Mutating a minibinder against a DUF5678 domain-containing protein

The target is a DUF5678 domain-containing protein from unclassified Caldilineaceae.

Target sequence: MAKEITVSLPENTYHQVELVAQERDSSISDVLVSTITDIFAPFPVHPKRAEMKREVAAYRNLHPELVKQYLGQYVAIYRGELVDHDADPVALHYRVVADYPGEIVLSRKVEPKAETVLHMRSPRLEFLP

Starting binder: MDEEFFDQLMANIQEAANNPKQAKEMVEQFERFLELKGDKSEEAKEMLSILRRIVEEMEKRNQ

All structures and binding outcomes described here are computed predictions, not measurements.

1. The starting binder is the first baseline. Its E15, in helix 1, rests against target H46 and hydrogen-bonds to it. What does the mutation E15T do? Prediction: The design ranks about the same, and E15 stays. T15 keeps both interactions and also touches target G102. Elsewhere, binder M10 meets target H93, while binder D7 leaves target L106. In this setting, a short polar side chain seems able to stand in for glutamate.

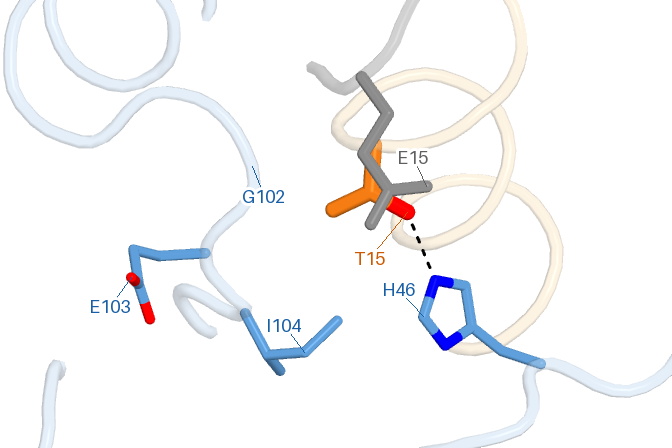
E15T, with the old side chain in gray, the new one in orange, and target H46, G102, E103 and I104 in blue. Dashes in these pictures mark polar contacts in a single prediction; the text goes by what most predictions agree on, which may be fewer bonds.

2. Binder E43, in helix 3, lies near another negative side chain, target E111. How does E43K compare with the baseline? Prediction: Predicted affinity rises, and E43K joins the baseline. The lysine forms a salt bridge with target E111, so the gain probably comes from turning a repulsion into an attraction.

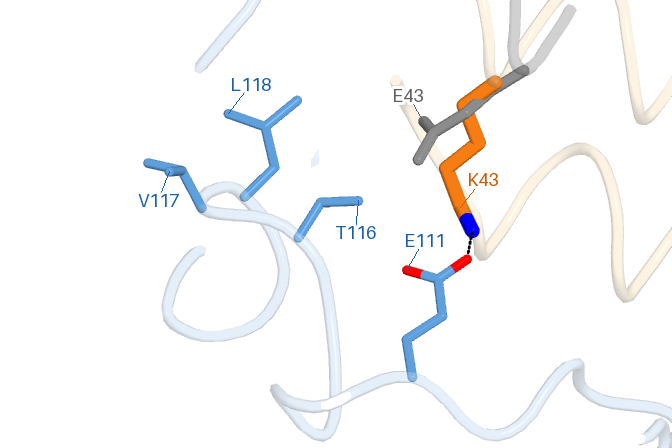
E43K beside target E111, T116, V117 and L118.

3. In helix 2, binder Q29 leans on target F43. What follows from Q29R? Prediction: The predicted effect is neutral, and the mutation is not kept. R29 still touches target F43 and adds a salt bridge to target D38. Binder K37 gains contact with target M120, but binder F33 loses target F43. The gains and the loss may cancel, or the new charge pair may barely repay the cost of shedding water.

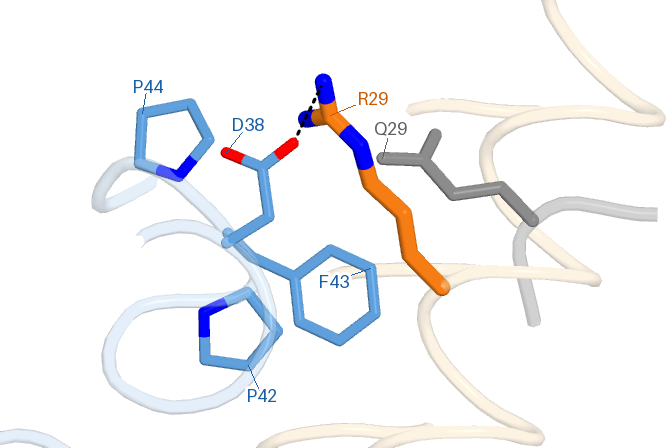
Q29R with target D38, P42, F43 and P44.

4. Binder I50, in helix 3, sits against target Y74 and P89. Does removing one carbon through I50V matter? Prediction: The mutation is predicted to be harmless but brings no gain, so I50 remains. V50 reaches only target P89. Binder Q29 and F33 also part from target F43, and binder L36 from target I39. These contacts apparently count for little here.

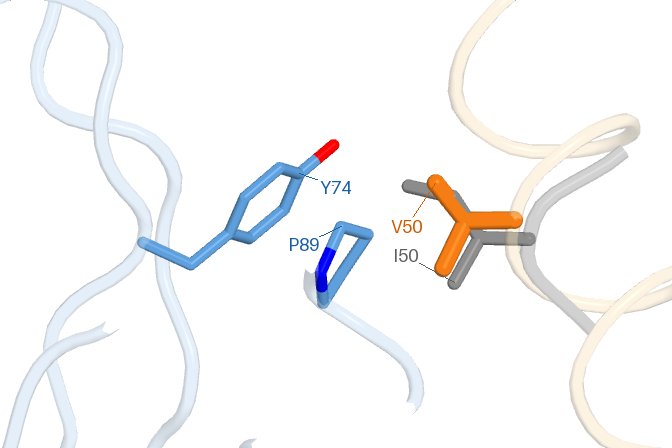
I50V next to target Y74 and P89.

5. Farther along helix 3, binder E57 lies against target Y94. What happens with E57D, which has the same charge on a shorter side chain? Prediction: Predicted affinity falls, and the baseline keeps E57. D57 still touches target Y94, but binder I54 no longer packs against that tyrosine, and binder F33 loses target F43. Glutamate's extra length may support the packing around target Y94, and aspartate is also less suited to a helix.

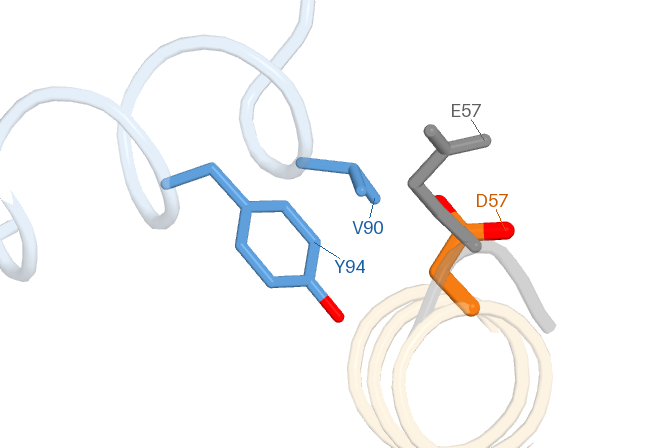
E57D with target V90 and Y94.

6. Binder A11, in helix 1, touches only target H46. How does A11M fare? Prediction: It ranks higher and is carried forward with E43K. M11 keeps target H46 and extends to target M52 and I104. Binder F5 gains target A41, although binder Q14 loses its hydrogen bond to the backbone of target V105, and binder Q29 and F33 leave target F43. The flexible methionine likely fills hydrophobic space that alanine cannot reach.

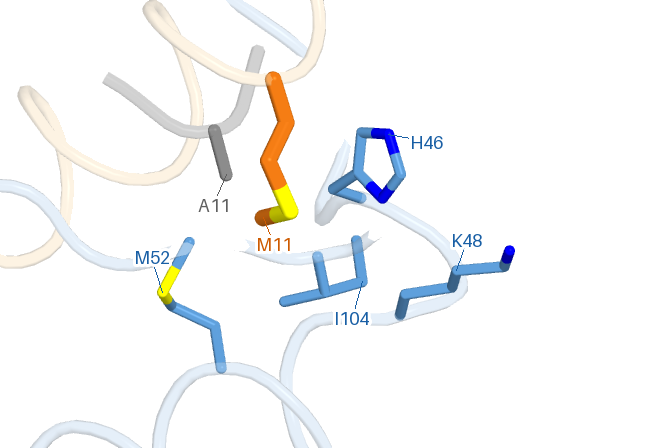
A11M among target H46, K48, M52 and I104.

7. Early in helix 1, binder E3 contacts target R108 and sits near the like-charged target E115. What is the effect of E3L? Prediction: Predicted affinity is essentially unchanged, and E3 stays. L3 lies against target R108 and T116. Removing the charge may relieve repulsion from target E115 while giving up some attraction to target R108, leaving no net benefit.

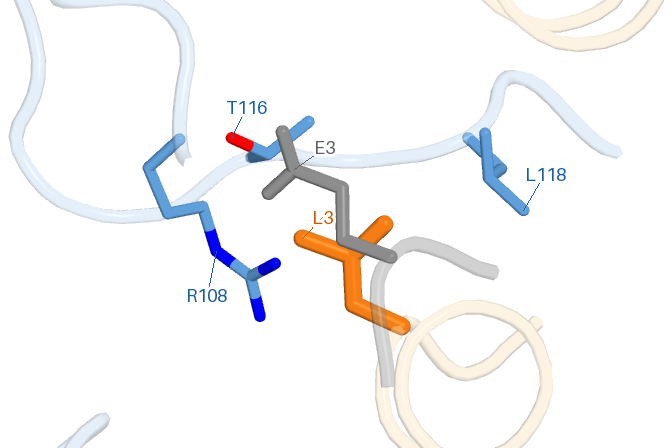
E3L with target R108, T116 and L118, the old binder overlaid on the new pose.

8. Binder D7, in helix 1, touches target M52 and forms a salt bridge with target R108. Where does D7S rank? Prediction: It ranks lower than the baseline and is dropped. S7 retains the contact with target M52 but cannot make the salt bridge, which probably explains the decline. Binder E4 newly touches target K53, and binder E46 is no longer near the like charge of target E111, yet these changes do not compensate.

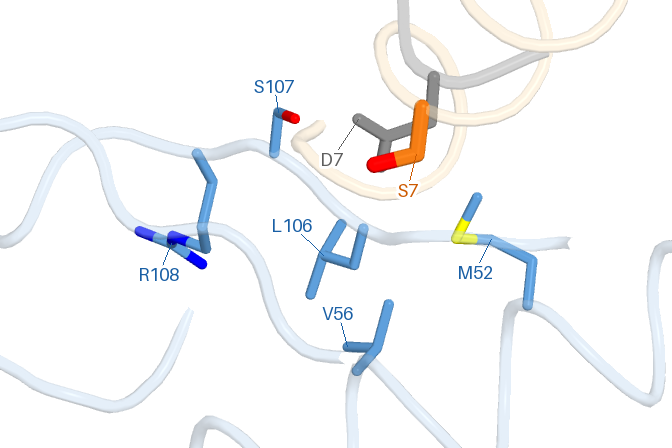
D7S with target M52, V56, L106, S107 and R108.

9. In helix 3, binder R53 pairs its charge with target D88 and rests on target V90. What does R53F do? Prediction: Predicted affinity falls sharply, so R53 is retained. The variant cannot be placed reliably on the target, and its contacts are therefore unknown. A plausible cause is that phenylalanine offers nothing to the carboxylate of target D88.

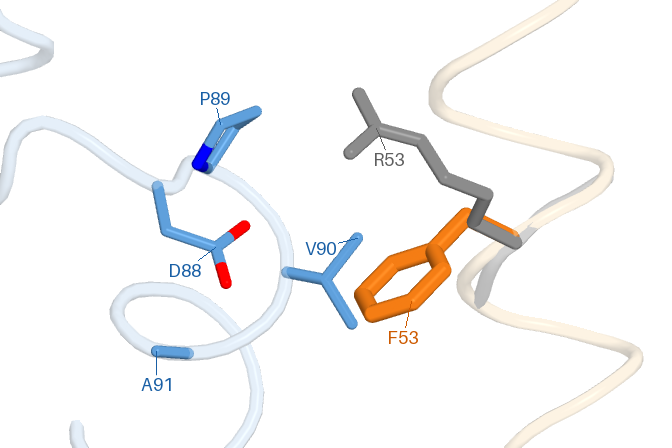
R53F with target D88, P89, V90 and A91, the variant overlaid on the earlier design's pose.

10. Binder M58, in helix 3, hydrogen-bonds to target Y94 through its own backbone. How does M58F compare? Prediction: The predicted effect is negative, and the baseline stands. F58 makes the same backbone bond, so the contacts do not explain the result.

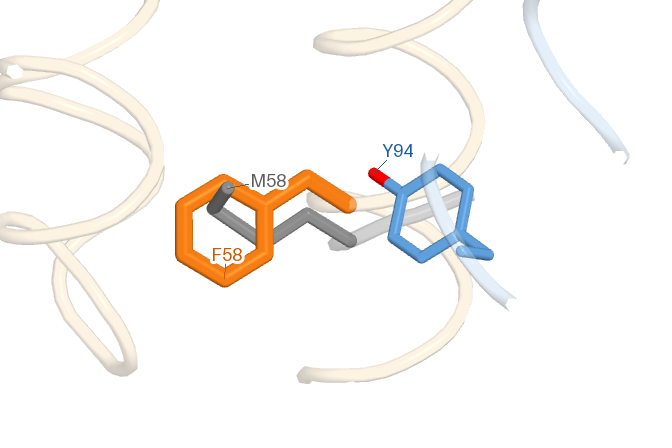
M58F beside target Y94.

11. Binder L36, in helix 2, has no consistent partner on the target. Does L36M change anything? Prediction: The variant ranks level with the baseline and is not adopted. M36 reaches target F40, but this added hydrophobic contact seems to contribute little.

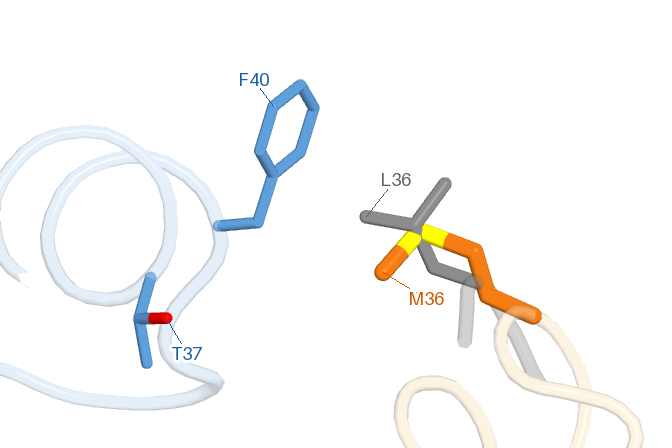
L36M near target T37 and F40.

12. Binder E15 still lies against target H46 and hydrogen-bonds to it. What comes of placing an aromatic ring there with E15F? Prediction: The mutation is predicted to be harmful and is set aside. F15 spreads over target H46, G102, E103 and I104 but makes no hydrogen bond. Binder Q29 regains target F43, while binder M10 loses target H93. The broader packing apparently fails to make up for the lost polar interaction.

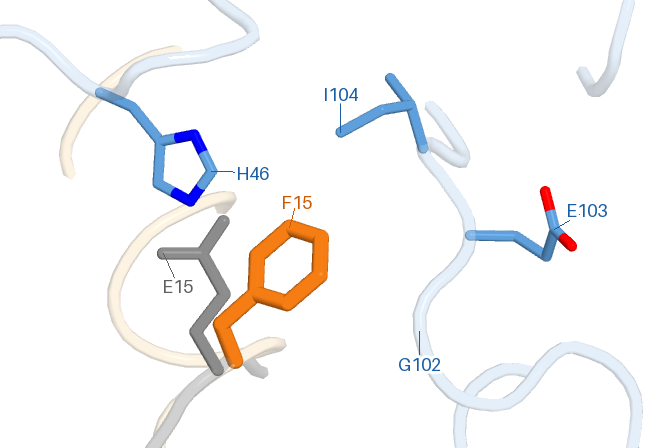
E15F with target H46, G102, E103 and I104, the old binder overlaid on the new pose.

13. Binder R53 still bridges to target D88 and contacts target V90. How does R53Y, a ring bearing a hydroxyl, fare? Prediction: Predicted affinity is lower, and arginine stays. Y53 only grazes target V90, and the salt bridge is gone. Together with R53F, this suggests that the site favors a long, positively charged side chain over an aromatic one.

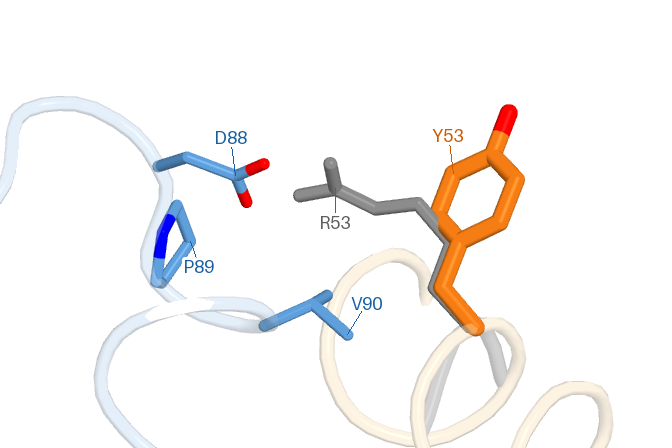
R53Y with target D88, P89 and V90.

14. Binder A16, in helix 1, makes no lasting contact with the target. What is the effect of A16L? Prediction: Predicted affinity is higher, and A16L enters the baseline alongside E43K and A11M. L16 has no regular target partner either, but binder M26 now touches target F43. The benefit is presumably indirect, perhaps through packing within the binder that adjusts how helix 2 meets the target.

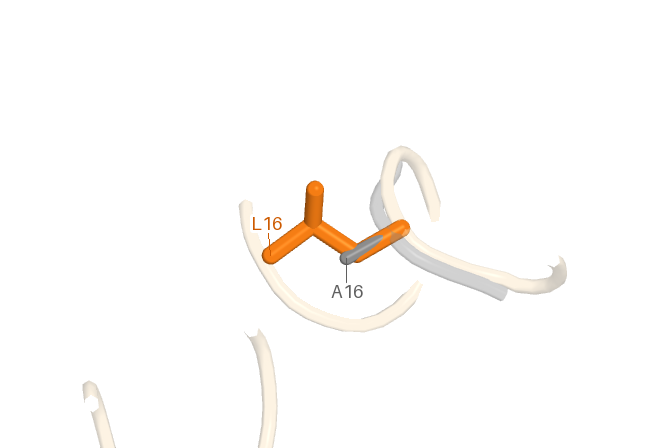
A16L, with no target residue close enough to be drawn.

15. In this baseline, binder E15 contacts target H46 through a hydrogen bond alone. What does E15T do now? Prediction: The design ranks far lower, and E15 is kept. T15 touches target H46 without hydrogen-bonding to it. Binder Q8 loses its packing against target H46, as does binder Q14 against target V97. In return, binder E3 moves from target E115 into a salt bridge with target R108, and binder Q14 bonds to the backbone of target V105. Threonine keeps the H46 bond in trial 1, so the mutations adopted since may position helix 1 where only the longer glutamate can make it.

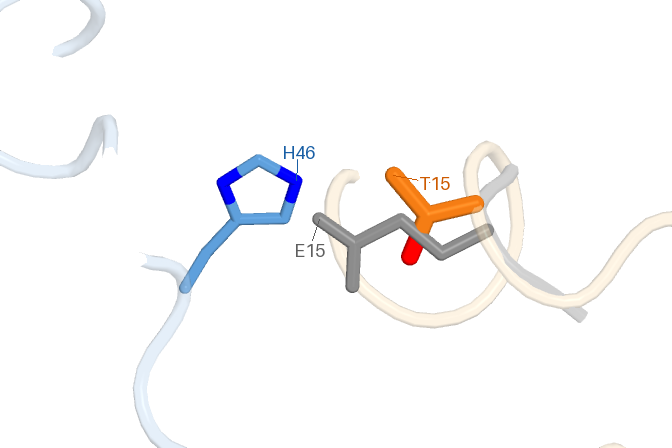
E15T with target H46, the old binder overlaid on the new pose.

16. Binder E56, in helix 3, does not engage the target in any sustained way. Where does E56D rank? Prediction: It ranks about the same, leaving the baseline unchanged. D56 also lacks a target partner. Binder Q14 loses a hydrogen bond to the backbone of target E103, and binder F30 loses target F43, at no evident cost. Shortening is probably tolerated here, unlike at binder position 57, because the side chain is not part of the interface.

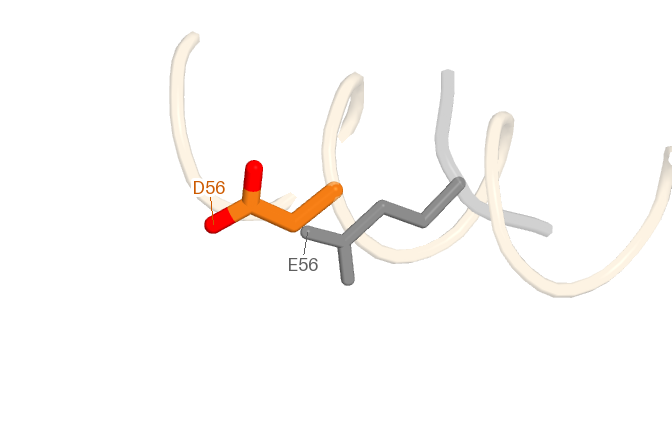
E56D, with no target residue near enough to appear.

The best design carries E43K, A11M and A16L. It ranks far higher than the starting binder, and its interface is predicted with confidence.

Final binder: MDEEFFDQLMMNIQELANNPKQAKEMVEQFERFLELKGDKSEKAKEMLSILRRIVEEMEKRNQ

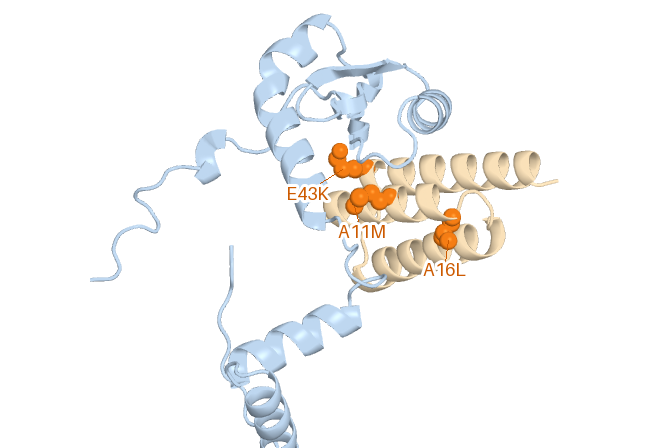
The final complex, with the target in pale blue, the binder in pale orange, and the side chains changed by A11M, A16L and E43K as orange spheres.

Against this target, the predictions favor matched charges at specific binder positions: an acid at 7 for target R108, a lysine at 43 for target E111, and an arginine at 53 for target D88. In helix 1, they favor a long hydrophobic side chain at 11 to reach target M52 and I104, a glutamate at 15 to hydrogen-bond with target H46, and a leucine at 16, which seems to act indirectly. In helix 3, glutamate is preferred to aspartate at 57, beside target Y94. The modelled interface also places binder F5, L9, M26 and F30 around target F43, and pairs binder E4 and E46 with target R49 and K109 respectively, though no trial tests these positions.

The predictions disfavor aromatic replacements at binder positions 15, 53 and 58, removing the charge at 7, and shortening 57. Added contacts alone, as at 29 and 36, need not raise predicted affinity. A mutation that looks harmless in one design, as E15T does at first, can be predicted to be very harmful once other positions have changed.